A nanobody against the UPF0235 protein DFP90_10810

The binder covers a surface formed by an exposed strand, a helix near the C terminus and the N-terminal residue of its target, the alphaproteobacterial UPF0235 protein DFP90_10810. The binder is a nanobody of 118 residues, numbered sequentially rather than by an antibody scheme. All structures and outcomes are computed, and nothing is measured in a laboratory.

Target sequence: MPVKPVCDGIHLFLRVTPKASANRLRSVELDGAGQARLKIQVTAPPEGGKANAAVIKLLSKALGIGKTSLRVVSGQTDRHKMLHIAGEPAEREKLIRDLLRENHV

Starting binder: QVKLEESGGGLVQAGGSLRLSCAASGSTSSIYAMGWFRQAPGKEREFVADITVNLGFTYYADSVKGRFTIYRDNYKNTVYLQMNSLKPEDTAVYYCNALVYGKLGPYWGQGTQVTVSS

Folding the sequences together gives this model.
Amino acid sequence: MPVKPVCDGIHLFLRVTPKASANRLRSVELDGAGQARLKIQVTAPPEGGKANAAVIKLLSKALGIGKTSLRVVSGQTDRHKMLHIAGEPAEREKLIRDLLRENHV
Amino acid sequence: QVKLEESGGGLVQAGGSLRLSCAASGSTSSIYAMGWFRQAPGKEREFVADITVNLGFTYYADSVKGRFTIYRDNYKNTVYLQMNSLKPEDTAVYYCNALVYGKLGPYWGQGTQVTVSS
């Protein structure tokens, strides 16, 4: 699972591809260190935090939660990112589990 | 390329027990989680329980906590759902699912009927 509960929310582990053809959730992959990551592609370039903002917007829509609940806490300039999603940890973890079990086209 | 086959459903009286099984075949080495959903007639499919393959972490819907136990046989790529203290409200088709690396979204089984009579 690319998610970990923390005291005031969850951490979500990502691999982000900027400058892609579309904004999409792609897959769950295992990285070289054994960490599961949700692969996301965005059309925005990596510069000036634009890719990070696009990732937050995409996840805000997919999870049905406000953008202010999401922030990048690790990997600001790296493709391997960790997000903090504020809220009740079990509720936020359930949102991620539900997202991963949806039928994606 | 994962196939899931559920078994163990049937008719049981309220207060009784059943154990469901779900056997995975095909590209099973990429499975990172397995679980159970259920669907009663005219209702949306709802989450029941799941388990992670690597560390065995379990998660339950509030409606089944303390009555149902999910576990897996690390030897056979099989997940089980032990259902105790069954209620008529537990009547549904139970579906196994699996999450795999390299894919978004689950593989689903065909389902097994559980009917709990009063």

At the outset, binder D50 forms salt bridges with R97 and R101 of the target helix, and binder F37, N97, L99 and P106 also gather around that R101. The binder's CDR3 runs along the target strand near V28, while Y32 of CDR1 lies against target M1 and V28. Each design makes one replacement in the parent, meaning the best design up to that point.

With G105Q in CDR3, the binder is predicted to underperform the parent. The glycine only grazes target L100, E102 and H104, whereas glutamine rests against target N103. Elsewhere, binder Y59 exchanges its hydrogen bond and packing with target E93 for contact with K94, and binder L104 leaves target L25. These losses may outweigh the gains.

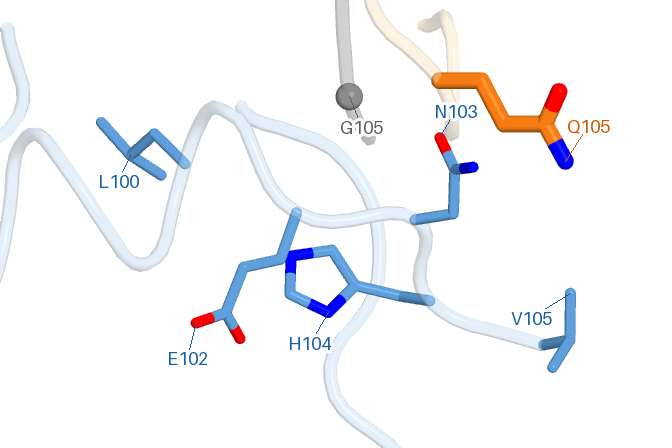
G105Q near target L100 and E102 to V105, with the old side chain gray, the new one orange and target residues blue. These views use one predicted model apiece and draw its polar contacts as dashes; the text goes by what most predictions agree on, which may be fewer bonds.

The CDR3 replacement L104I produces essentially unaltered predicted binding. Leucine lies against target L25 and H104, while isoleucine keeps H104 and trades L25 for R26, S27 and N103. The two hydrophobic shapes seem to serve about equally, and the parent stands.

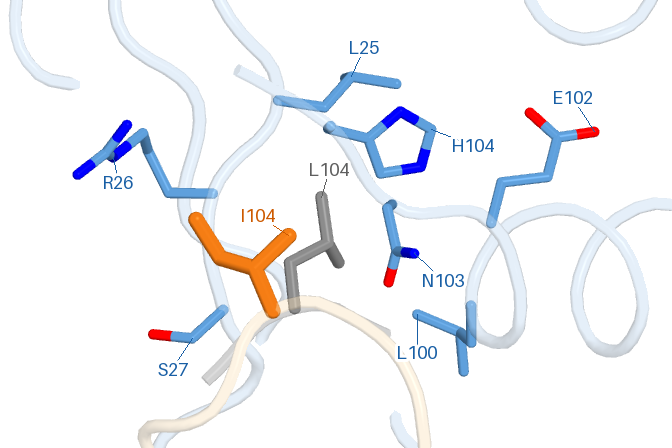
L104I with target L25 to S27, L100 and E102 to H104.

In this binder, L99A sharply reduces predicted binding. This CDR3 leucine sits against target L100 and R101, and alanine makes no lasting contact. The binder shifts, and although its F47 reaches target R101, its N97 loses a hydrogen bond to that arginine and its L104 leaves target L25 and H104. The leucine probably helps to seat its neighbours.

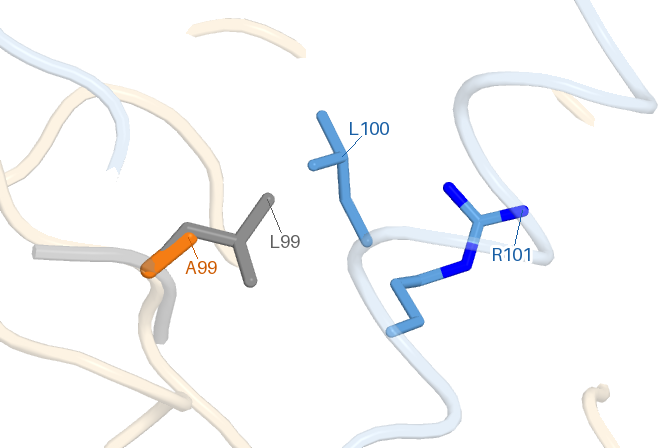
L99A with target L100 and R101.

The L99E variant is modelled as binding far less strongly than the parent. The leucine's contacts with target L100 and R101 give way to a complex that cannot be placed reliably. Glutamate might in principle pair with the arginine, but it would also put a charge against a leucine, which is probably costly.

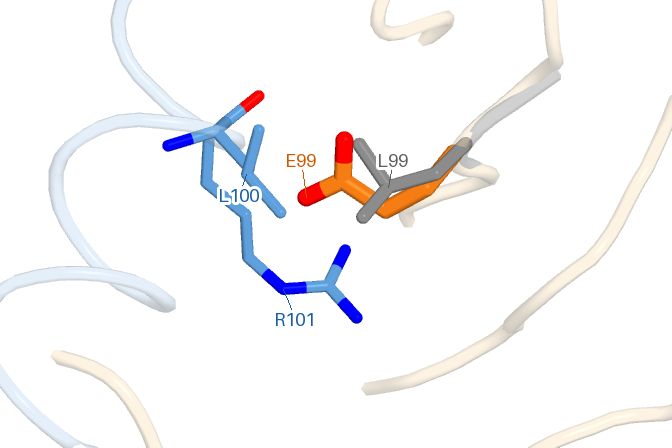
L99E, laid onto the parent's pose, with target L100 and R101.

Carrying L99V, the binder falls far below the parent in the prediction, and no dependable arrangement emerges. Valine is hydrophobic but shorter, and branches close to the backbone, so it may fail to reach target L100 and R101 as leucine does.

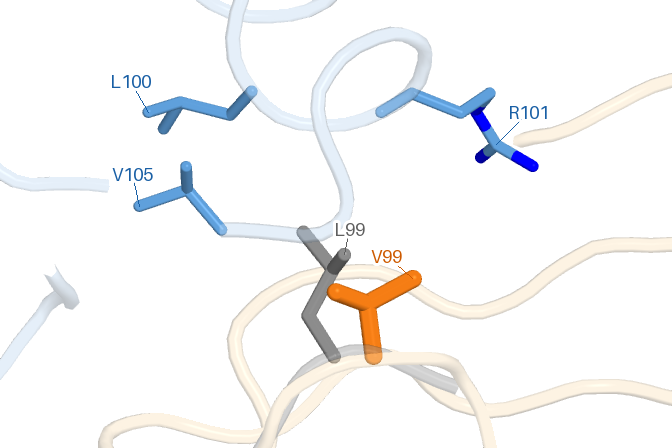
L99V with target L100, R101 and V105.

G105Y gives weaker predicted binding. In place of glycine's glancing contacts, the ring lies on target N103 and V105. However, binder D50 loses its packing on target R101, and binder L104 parts from target L25 and H104. As with glutamine, new contact here comes with losses elsewhere.

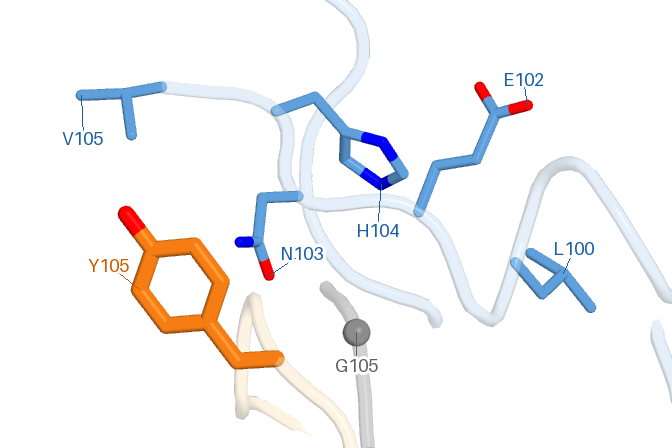
G105Y with target L100 and E102 to V105.

In CDR1, Y32P greatly lowers computed binding. Tyrosine covers target M1 and V28, but the proline variant has no well-defined position on the target. Proline removes the aromatic ring and constrains the backbone, and either change could be responsible.

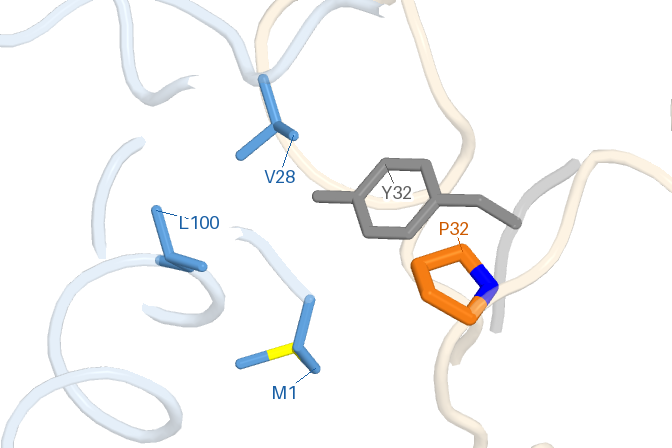
Y32P with target M1, V28 and L100.

The P106D variant is expected to bind much more weakly than the parent. This CDR3 proline presses against target R101, and with aspartate the binding geometry becomes uncertain. A rigid, nonpolar ring apparently suits this side of the arginine better than an opposite charge does.

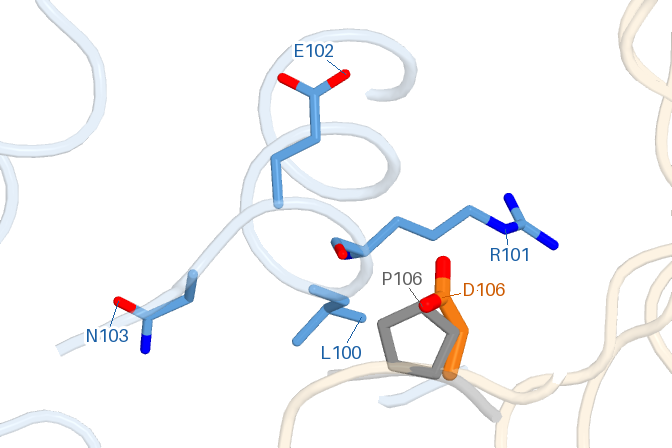
P106D with target L100 to N103.

With Y32L, the binder is predicted to underperform the parent by a wide margin, and its placement is unresolved. Leucine is nonpolar, like target M1 and V28, and lacks proline's backbone constraint. The result therefore suggests that tyrosine's own reach or flat ring matters.

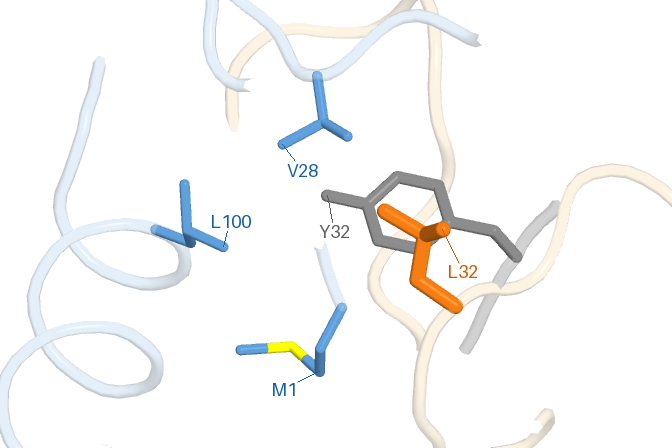
Y32L with target M1, V28 and L100.

L99F produces far weaker modelled binding, with no trustworthy complex to inspect. Phenylalanine offers more hydrophobic surface than leucine, but its rigid ring may not fit against target L100 and R101. Larger and smaller side chains both fare badly, which implies a close requirement for shape.

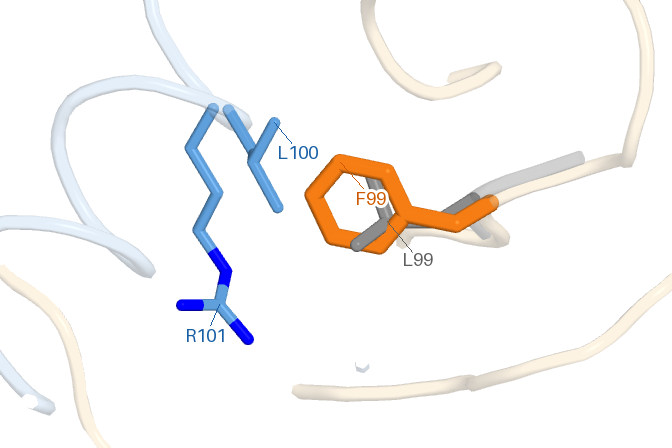
L99F with target L100, R101 and their surroundings.

L99N strongly reduces predicted binding and leaves the docking in doubt. Asparagine roughly resembles leucine in outline, but would present a polar amide to target L100 and the stem of R101. The position thus seems to need nonpolar character as well as shape.

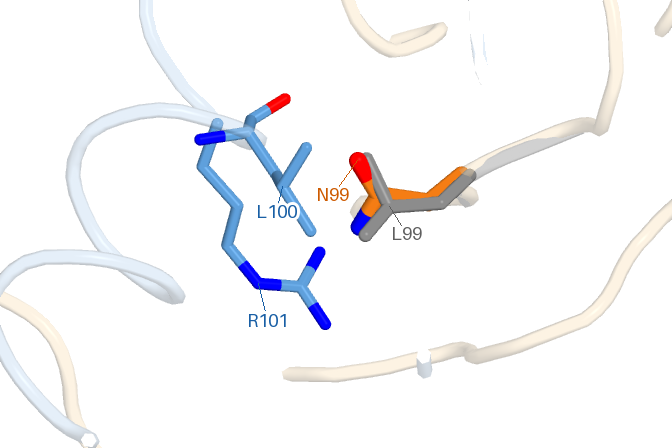
L99N, laid onto the parent's pose, with target L100 and R101.

The G102T variant appears in the model to bind less strongly than the parent. This CDR3 glycine makes a backbone-to-backbone hydrogen bond with target V28, which threonine keeps while adding contact with target E29. Binder N97 gains packing on target R101, but binder L104 loses target L25 and H104. A branched side chain may strain the loop where it meets the strand.

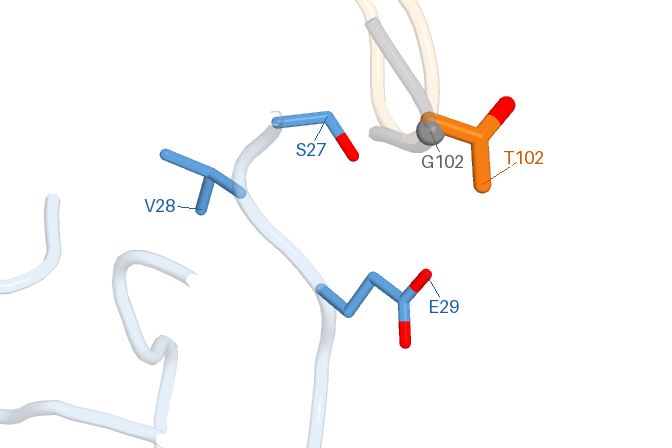
G102T with target S27, V28 and E29.

With F57S in CDR2, the binder is predicted to outperform the parent. Phenylalanine has no persistent target contact, and serine only brushes target E93 and R97. Elsewhere, binder F47, D50 and T52 gain packing on target K94, R97 and M1 respectively, while binder Y101 and L104 give up target E29 and L25. Removing the ring may let this side of the nanobody settle closer to the helix. The design becomes the parent.

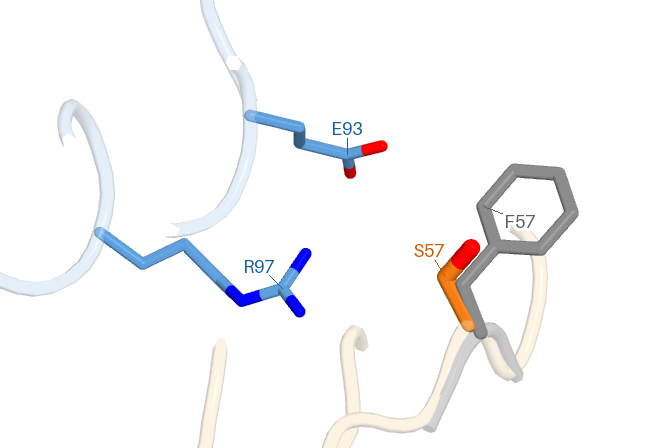
F57S, with the old binder laid onto the new pose, beside target E93 and R97.

T52S, also in CDR2, leads to weaker computed binding. Threonine rests on target M1, whereas serine only skims M1 and R97. Binder F47 also loses target K94, although binder Y101 regains target E29. Threonine's methyl group probably supports the packing that appeared with F57S.

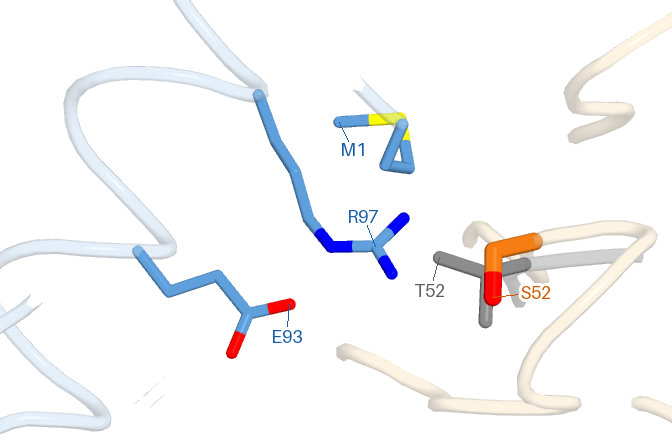
T52S with target M1, E93 and R97.

In this binder, G102V cuts predicted binding steeply. Valine retains glycine's backbone bond to target V28, adds a backbone hydrogen bond to target S27 and touches E29, as binder Y101 now does too. Yet binder F47 and T52 lose target K94 and M1. As with threonine, a branched residue here seems to gain local contact at the expense of the wider fit.

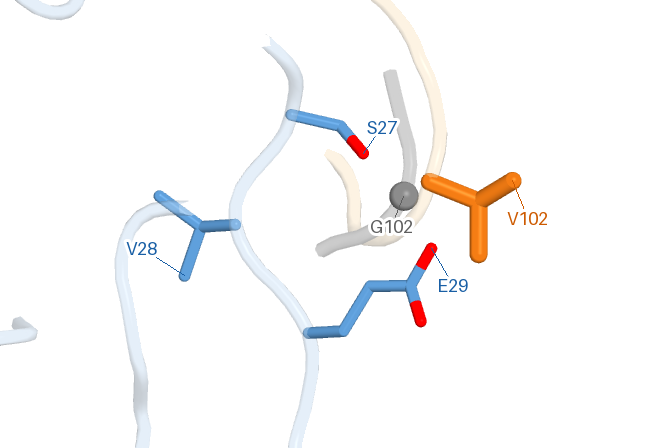
G102V with target S27, V28 and E29.

The G105R variant is predicted to bind about as strongly as the parent, which is retained. Glycine lightly touches target L100 and E102, while arginine lies against target N103 with no losses elsewhere. Glutamine and tyrosine also reach N103, so that contact evidently brings little. Arginine's milder outcome could reflect either the side chain or the changed parent.

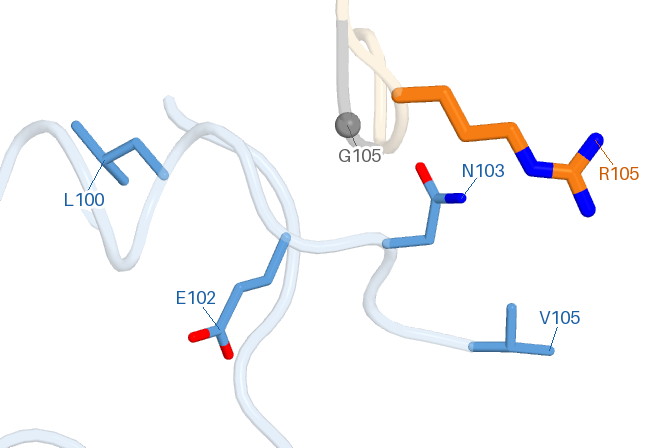
G105R with target L100, E102, N103 and V105.

With Y32R, the binder ranks far below the parent in predicted binding and has no reliable placement. In this parent, tyrosine contacts target L100 as well as M1 and V28. Arginine is long enough to reach them, but its charge is probably ill suited to so nonpolar a patch.

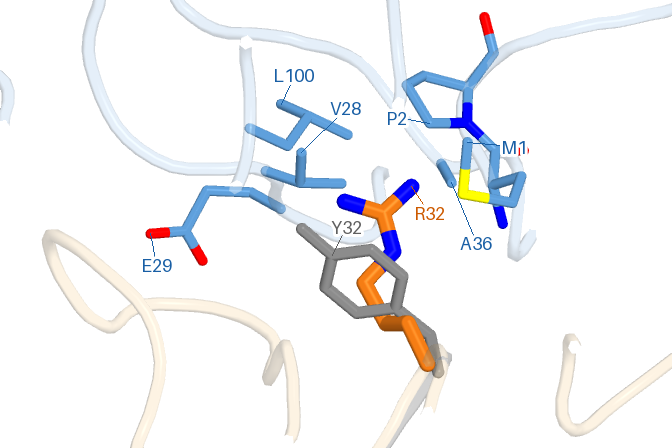
Y32R, laid onto the parent's pose, with target M1, P2, V28, E29, A36 and L100.

N54D in CDR2 produces tighter predicted binding. Asparagine makes no sustained target contact, whereas aspartate forms a hydrogen bond to the backbone of target M1. A carboxylate is a good acceptor and may also be drawn to the positive charge of the N terminus, although that charge would be absent if the natural chain extends further. This replacement is carried forward.

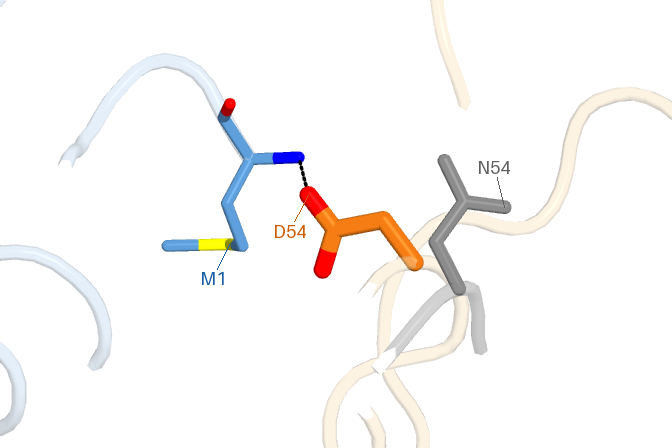
N54D with target M1.

The best design overall combines F57S and N54D. It is predicted to bind far better than the starting binder, and its interface is modelled with confidence.

Final binder: QVKLEESGGGLVQAGGSLRLSCAASGSTSSIYAMGWFRQAPGKEREFVADITVDLGSTYYADSVKGRFTIYRDNYKNTVYLQMNSLKPEDTAVYYCNALVYGKLGPYWGQGTQVTVSS

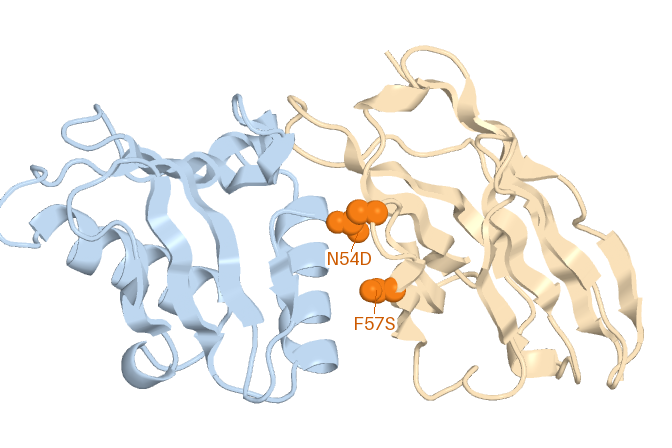
The final complex, with the target pale blue, the binder pale orange and the side chains that differ from the start as orange spheres.

The predictions favor a binder that surrounds R101 of the target helix and covers the neighbouring nonpolar patch of M1, V28 and L100. On the binder, this calls for leucine at 99, tyrosine at 32 and proline at 106, where every alternative tried brings a large predicted loss. Binder D50 supplies salt bridges to target R97 and R101, binder N97 and F37 complete the setting of R101, and binder Y101 lies along target V28 to L30, although none of these four is tested by replacement.

In the binder's CDR2, the predictions favor a small serine over phenylalanine at 57, threonine over serine at 52, and an aspartate at 54 to meet the backbone of target M1. In CDR3, glycine is preferred at 102 for pairing with the target strand, leucine and isoleucine both serve at 104, and nothing tried improves on glycine at 105. The changes to avoid are branched side chains at 102, glutamine or tyrosine at 105, and charges in place of the packing residues at 32, 99 and 106, even where a target arginine is close by.